# Designing a minibinder against a Cupriavidus AraC family regulator

This site on an AraC family transcriptional regulator from Cupriavidus poses a mixed chemical problem. A binder has to cover the nonpolar side chains of a short helix and a neighboring strand, satisfy exposed backbone groups, and accommodate arginines in the flanking loops. Structures and effects on binding are presumably reasonable guesses by a structure prediction model; none is measured.

Target sequence: MVQFAVDAISLESDPIGGHAESLRLPCAAVCVTGGVLLVNGLHTSLLAQLPWPPDYLSFEAGGERHRFPVARPAITGPRAVRFPIL

Starting binder: NKLIEEIIELANKFLQAESISEKEAEKAFKAVKKLVKKAEKASKEARLLAGALVQHFYRLLKRSGKFKKIIKELRNFVKKRRSIRKEIRDEILN

The predicted pose of the binder on its target:
Amino acid sequence: MVQFAVDAISLESDPIGGHAESLRLPCAAVCVTGGVLLVNGLHTSLLAQLPWPPDYLSFEAGGERHRFPVARPAITGPRAVRFPIL
Amino acid sequence: NKLIEEIIELANKFLQAESISEKEAEKAFKAVKKLVKKAEKASKEARLLAGALVQHFYRLLKRSGKFKKIIKELRNFVKKRRSIRKEIRDEILN
């Protein structure tokens, strides 16, 4: 289990029609555990802006960029979301 | 808390769905209204989730492009409810 303090995550979709899309969502933390990403401090209504479905989740922590292939998220609380890692 | 779980379950159903029939959308709208009204009286966390529920329902309806009447009714329902309005993104109100 690894926890990162972050300002935001970025959700990325493979291009449809040749243009990749990404959406930056403010949050507070990402925890990597048991093949999932647990994102906390994310206002879960913001997922409604997402070009569906996301293909990757990335964030910067400690001066490094982390990027994970992900499946569809699930809301787990008012500010909590789980993304399965593929 | 059963209300919280119920809201999360329906919100996730909307989040996972690719489309919705008109009959299902009308039934879902009744459920959304009921849960929002309950959430307003329950807790801050329930109100935040009700906002998310509305947002995900709106996205599902908007994506299909054929639910203008339900979208208008949803928009009116939300405008009257200050307790959840701050939890809802501008795109519903616009």
């Amino acid at each position: 289990m690894v926890q990162f303090a972050v300002d935001a995550i970025s959700l990325e979709s493979d291009p449809i029609g040749g243009h990749a899309e990404s959406l930056r969502l403010p949050c507070a933390a990402v925890c990597v555990t048991g093949g999932v990403l647990l994102v906390n401090g994310l206002h879960t209504s913001l997922l409604a802006q997402l070009p569906w479905p996301p293909d990757y989740l990335s964030f910067e922590a400690g001066g490094e960029r982390h990027r994970f292939p992900v499946a569809r998220p699930a809301i787990t609380g008012p500010r909590a979301v789980r993304f399965p890692i593929l | 808390n059963k209300l919280i779980e119920e809201i999360i379950e329906l919100a996730n159903k909307f989040l996972q769905a690719e489309s919705i029939s008109e009959k299902e959308a009308e039934k879902a709208f009744k459920a959304v209204k009921k849960l929002v009204k309950k959430a307003e009286k329950a807790s801050k966390e329930a109100r935040l989730l009700a906002g998310a529920l509305v947002q995900h329902f709106y996205r599902l309806l908007k994506r299909s492009g054929k639910f203008k009447k339900i979208i208008k009714e949803l928009r009116n329902f939300v405008k009257k409810r200050r307790s959840i309005r701050k939890e809802i993104r501008d795109e519903i109100l616009n």

Each candidate adds mutations to the incumbent, the best design so far. Residues belong to the 94-residue binder unless marked as the target's.

## K to R at position 44, L to F at 48, L to D at 49, R to V at 59

In helix 3, K44 sits near the like-charged target R79, both leucines rest on target P78, and R59 hydrogen bonds to the backbone of target A48 and L50. The candidate is far inferior by the score, and no reliable binding pose emerges. Plausibly, aspartate is a poor cover for proline, and valine cannot replace arginine's hydrogen bonds.

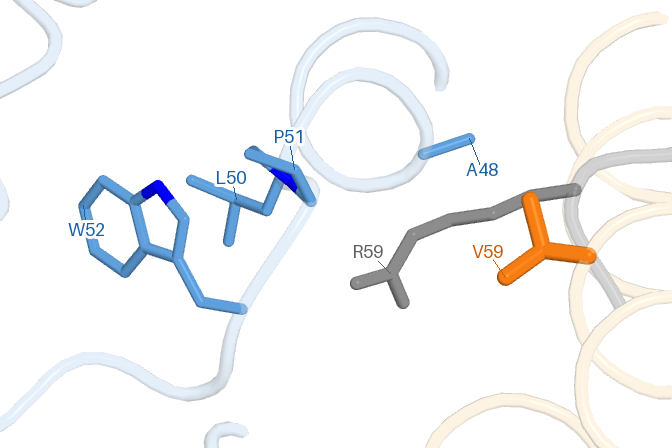
R to V at position 59, with the old side chain gray, the new one orange, and target A48, L50, P51 and W52 blue. Each close-up shows one of several predicted models, with close polar atoms joined by dashes; some don't hold up in repeat predictions, and the text doesn't count them.

## G to L at position 51, E to D at 87

G51 in helix 3 and E87 in helix 5 only graze target S45. This pair is expected to give a weaker binder. L51 gains little contact and D87 has no lasting partner. Q55 reaches target A48, but R59 loses its bond to the target L50 backbone, which may account for the decline.

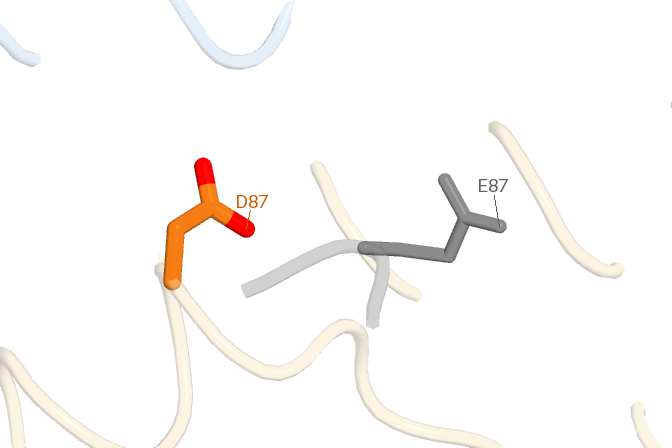
E to D at position 87, with the old binder laid onto the new pose and no target residue near enough to draw.

## E to D at position 18, E to S at 91

Both are loop residues: E18 forms a salt bridge with target R72, while E91 has no regular partner. The mutations are predicted to be advantageous, and both enter the incumbent. D18 keeps the bridge, and I8 now lies against target I75. The shorter acid may hold the arginine with less flexibility, though S91 could also contribute.

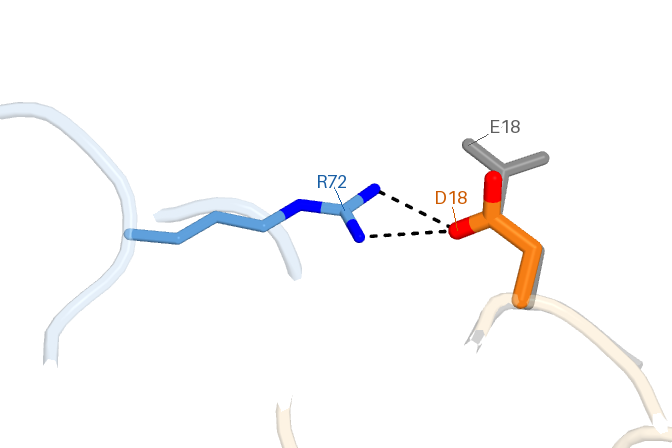
E to D at position 18, beside target R72.

## A to N at position 11, N to S at 12

In helix 1, A11 brushes target I75, while N12 lies against target A74 and I75 and hydrogen bonds to the latter's backbone. A much weaker binder is expected, and the model cannot place it with confidence. Serine may be too short to reach the strand's backbone, and N11 adds polarity beside a nonpolar side chain.

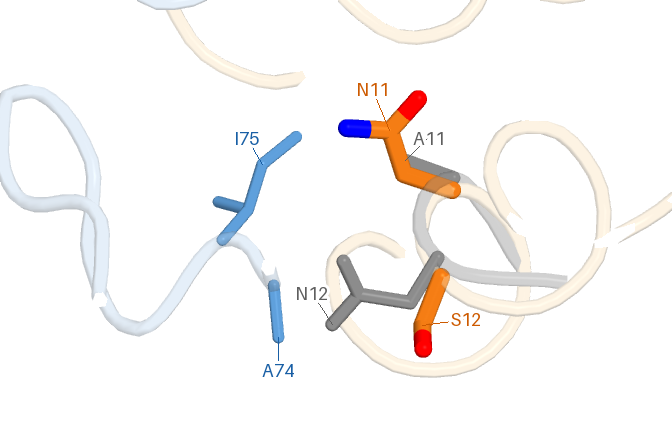
N to S at position 12 and A to N at 11, laid onto the earlier pose near target A74 and I75.

## D to E at position 18, K to E at 37, K to E at 44, F to S at 67

Only D18 has a steady target contact, its salt bridge with target R72. By the score, the candidate is inferior. E18 hardly reaches the arginine, and the other new residues stay off the interface. This fits a preference for aspartate, but the charge reversals or lost phenylalanine could also affect the binder's fold.

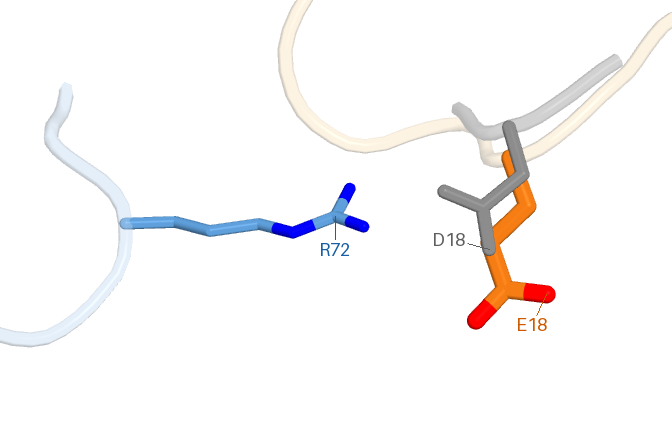
D to E at position 18, near target R72.

## L to E at position 48, A to R at 52

In the incumbent, L48 touches target H43, P78 and R79, and A52 sits against target T44 and S45, its backbone bonding to the serine. The mutations are predicted to be severely damaging, leaving no dependable pose. Arginine probably overfills alanine's space, while glutamate gives up nonpolar contact.

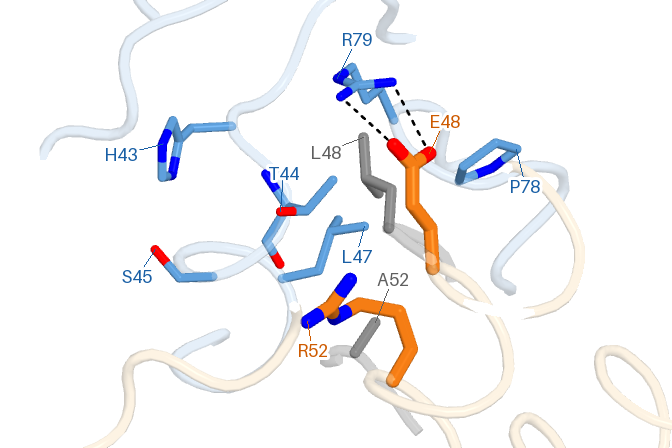
A to R at position 52 and L to E at 48, among target H43, T44, S45, L47, P78 and R79.

## Q to I at position 16, H to A at 56

Q16 hydrogen bonds to the target P73 backbone and, through its own backbone, to target R72. H56 bonds to the target T44 backbone and covers target L47 and A48. The score is far inferior. I16 keeps only the backbone link, A56 just skims target A48, and L15 leaves target P73. Neither new side chain can hydrogen bond, a likely cause.

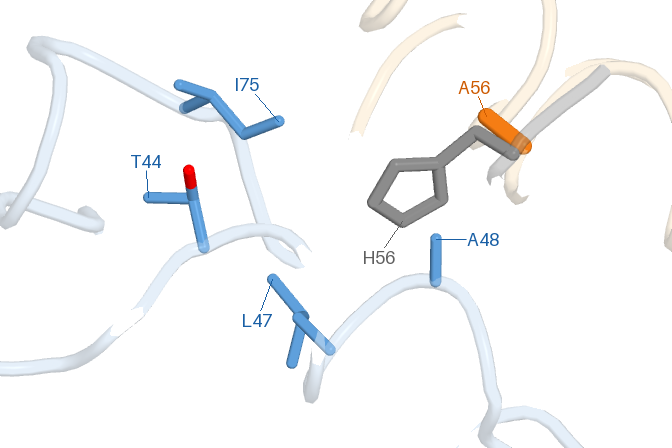
H to A at position 56, with target T44, L47, A48 and I75.

## N to E at position 12, D to Y at 18, E to H at 45, E to F at 87

N12 binds the target strand, D18 pairs with target R72, E45 meets target P78 and R79, and E87 hydrogen bonds to target H43 and S45. The candidate is expected to bind far more weakly, and its placement is uncertain. The acids facing both arginines are gone, and glutamate lacks asparagine's hydrogen bond donor; any of these losses could matter.

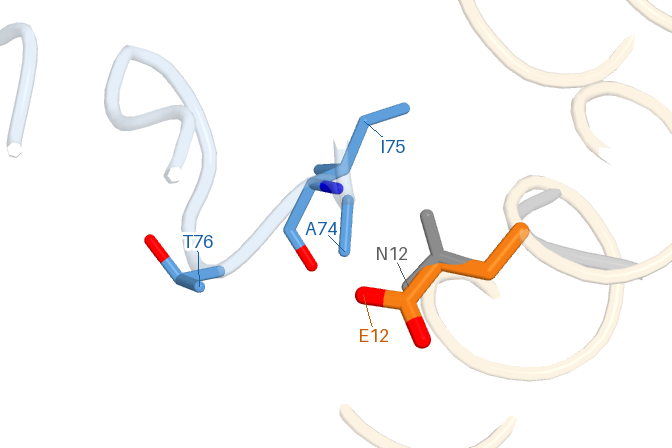
N to E at position 12, laid onto the earlier pose beside target A74, I75 and T76.

## N to R at position 12, L to P at 15, D to N at 18, E to I at 45

L15 covers target P73 and I75, next to N12 on the strand, while D18 and E45 form salt bridges with target R72 and R79. Heavy damage is predicted, with no credible docked arrangement. Proline probably distorts helix 1, and neither N18 nor I45 can form a salt bridge.

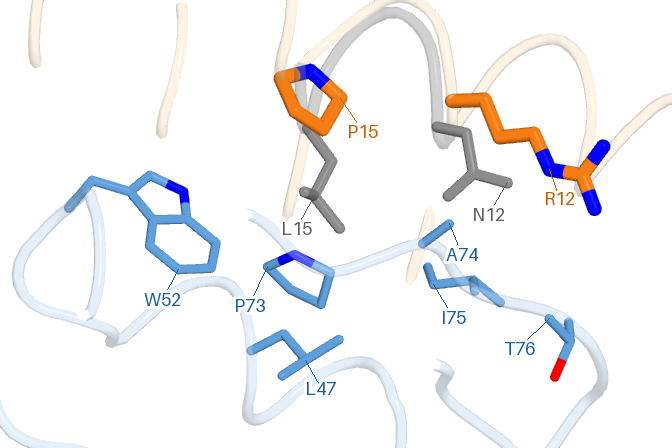
L to P at position 15 and N to R at 12, laid onto the earlier pose near target L47, W52 and P73 to T76.

## I to M at position 8, R to M at 89

I8 touches target I75. The loop residue R89 contacts target H43 and L46 and hydrogen bonds to target H43 and Q49. The pair is predicted to be tolerated, with about the same score, so the incumbent stays. M8 spreads across target I75, T76 and G77, and M89 settles on target A48 and Q49. Added packing may offset the lost hydrogen bonds.

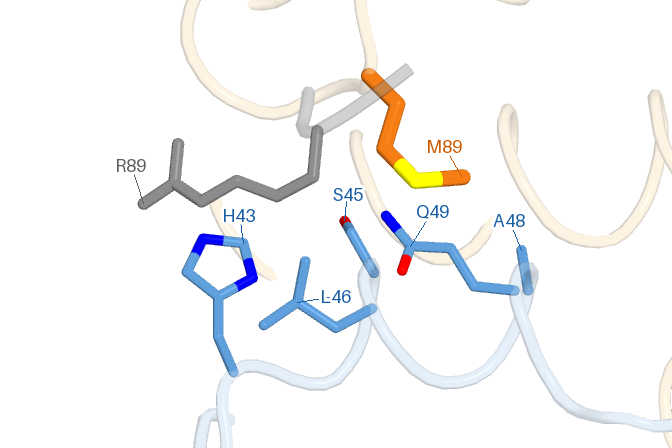
R to M at position 89, with target H43, S45, L46, A48 and Q49.

## I to V at position 8, A to K at 52, E to L at 87, R to L at 89

I8 meets target I75, A52 nestles against target T44 and S45, and E87 and R89 both hydrogen bond to target H43. This candidate is greatly inferior by the score and finds no convincing pose. Crowding by lysine at 52 is one suspect, and the loss of both polar partners of target H43 is another.

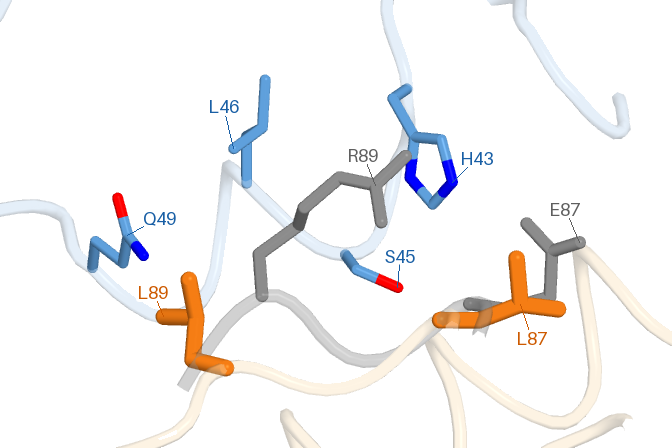
R to L at position 89 and E to L at 87, laid onto the earlier pose by target H43, S45, L46 and Q49.

## F to L at position 29, Q to A at 55

F29 in helix 2 lies off the interface, and Q55 leans on target S45 and A48. A stronger binder is expected, and both mutations carry forward. A55 touches only target S45, and L29 makes no steady target contact. The contacts do not explain the gain, though alanine may stabilize helix 3 or let it sit closer.

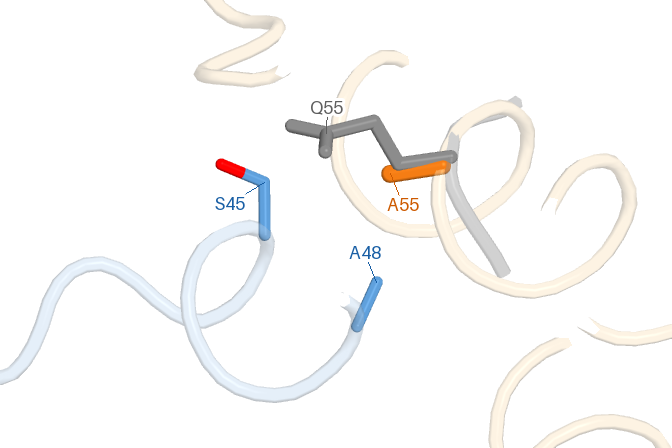
Q to A at position 55, facing target S45 and A48.

## L to F at position 49, R to K at 59

L49 rests on target P78, and R59 now just contacts target A48. The mutations are predicted to be highly damaging. F49 adds target T44 and L47, and K59 bonds to the backbone of target A48 and L50, but L48 trades target H43, P78 and R79 for target T44. The larger ring may displace its neighbor.

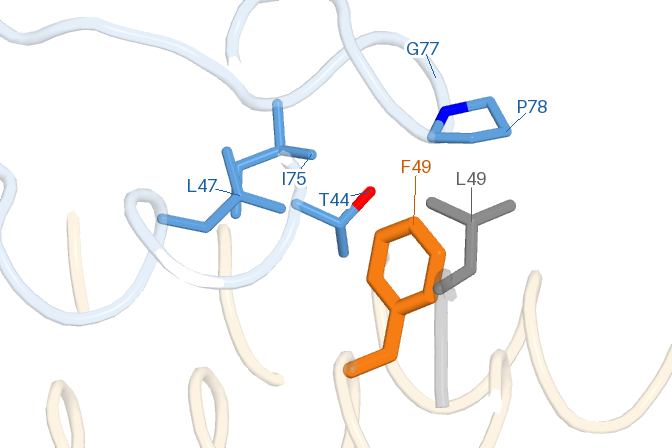
L to F at position 49, among target T44, L47, I75, G77 and P78.

## Q to E at position 16, A to H at 52

Q16 links to target R72 and P73, and A52 fits against target T44 and S45. The score is markedly inferior. E16 loses the bond to the target P73 backbone, presumably for lack of a donor. H52 reaches target I75 and P78 instead of the target helix, and H56 loses its bond to target T44, suggesting that bulk unseats helix 3.

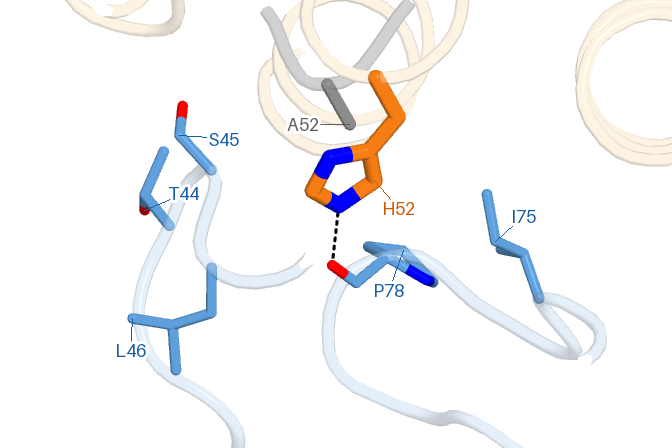
A to H at position 52, with target T44, S45, L46, I75 and P78.

## L to M at position 15, A to I at 55

L15 covers target P73 and I75, and A55 touches target S45. The candidate is expected to be a much weaker binder. Yet M15 adds target L47 and A74, I55 adds target A48, and R59 gains a hydrogen bond while R89 loses one. The contacts give no clear reason; branched isoleucine may fit poorly between the helices.

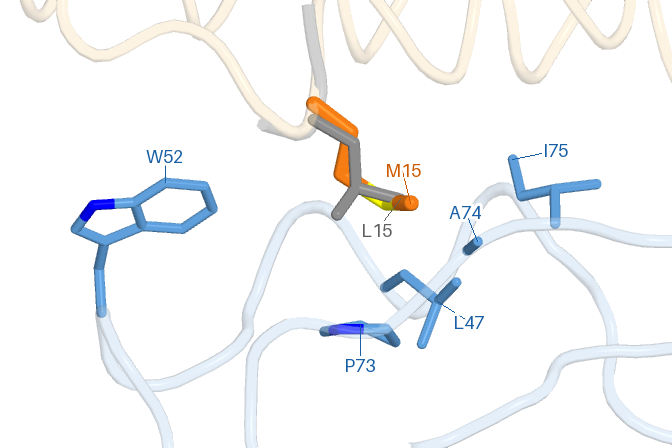
L to M at position 15, with target L47, W52, P73, A74 and I75.

## N to R at position 12, Q to K at 16

These amides hydrogen bond to the backbone of target I75 and P73, respectively. Replacing them is predicted to be very damaging, and the complex has no trustworthy pose. Long cations probably miss the geometry of those bonds and may be repelled by target R72.

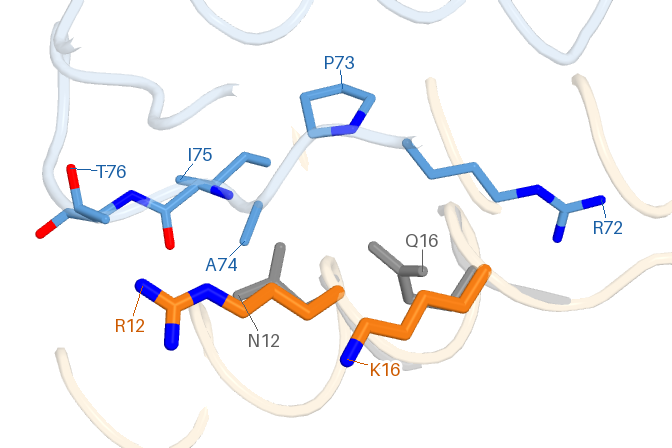
N to R at position 12 and Q to K at 16, laid onto the earlier pose along target R72 to T76.

## E to D at position 45, Y to M at 58, R to A at 85, R to P at 89

E45 touches target P78, and R89 meets target H43, S45, L46 and Q49. Y58 and R85 have no steady partners. The candidate is superior by the score and becomes the incumbent. D45 stays on target P78, P89 lies against target S45, L46 and Q49, and I92 joins in at target A48 and Q49. Proline may stiffen the loop in a useful shape, though no mutation is isolated.

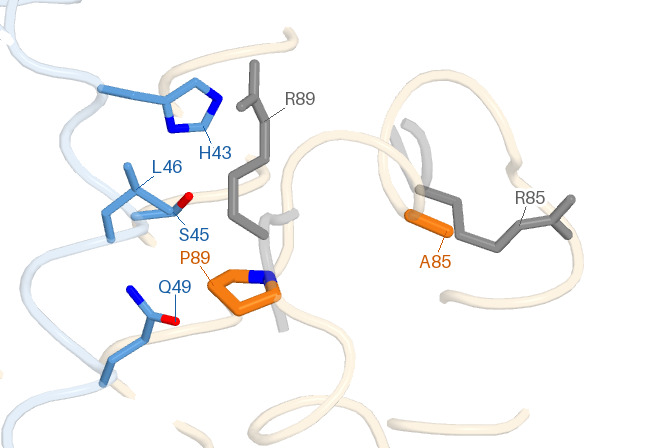
R to P at position 89 and R to A at 85, near target H43, S45, L46 and Q49.

## D to Q at position 18, L to D at 48

D18 pairs with target R72, and L48 covers target P78 and R79. Weaker binding is expected, so the incumbent stands. The pose shifts: Q18 only hydrogen bonds to the arginine, D48 moves to target T44 and S45, and D45 leaves target P78 for a salt bridge with target R79. Losing the charge at 18 and the nonpolar cover at 48 probably outweighs the new contacts.

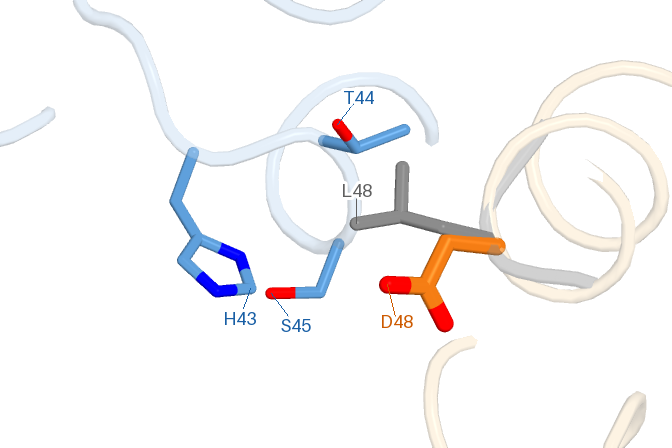
L to D at position 48, with the old binder laid onto the new pose beside target H43, T44 and S45.

## The resulting design

The best design carries D18, L29, D45, A55, M58, A85, P89 and S91. It is far superior to the start by the score, and its interface is predicted with confidence.

Final binder: NKLIEEIIELANKFLQADSISEKEAEKALKAVKKLVKKAEKASKDARLLAGALVAHFMRLLKRSGKFKKIIKELRNFVKKRRSIAKEIPDSILN

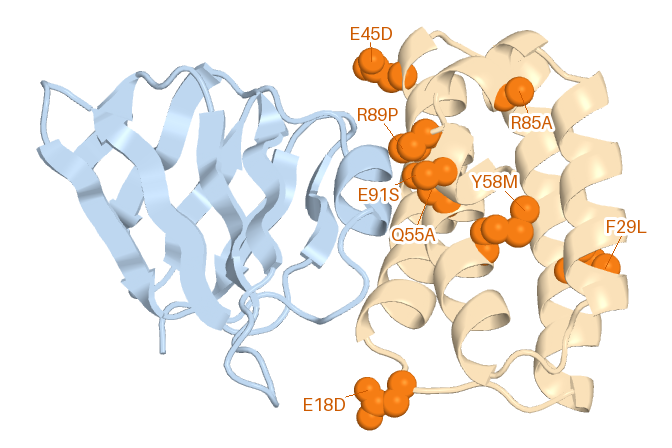
The final complex, with the target pale blue, the binder pale orange, and side chains that differ from the start as orange spheres.

## What this target wants

Every candidate combines mutations, so preferences at single positions are inferences. Along the target strand and its adjoining loop, the predictions favor the amides N12 and Q16 for backbone hydrogen bonds, nonpolar I8 and L15 over target I75, and a short acid at 18 for target R72.

On helix 3, they favor leucines at 48 and 49 over target P78, with an acid at 45 alongside. Small residues at 52 and 55 suit the close approach to target S45, while H56 and R59 bond to the target backbone. E87 supplies a partner for target H43, and P89 and I92 cover the target helix around Q49.

The predictions disfavor bulk at 52, acids or aromatic rings at 48 and 49, proline within helix 1, and replacement of either amide. Extra contacts alone do not make a design better by the score, especially when they displace existing ones.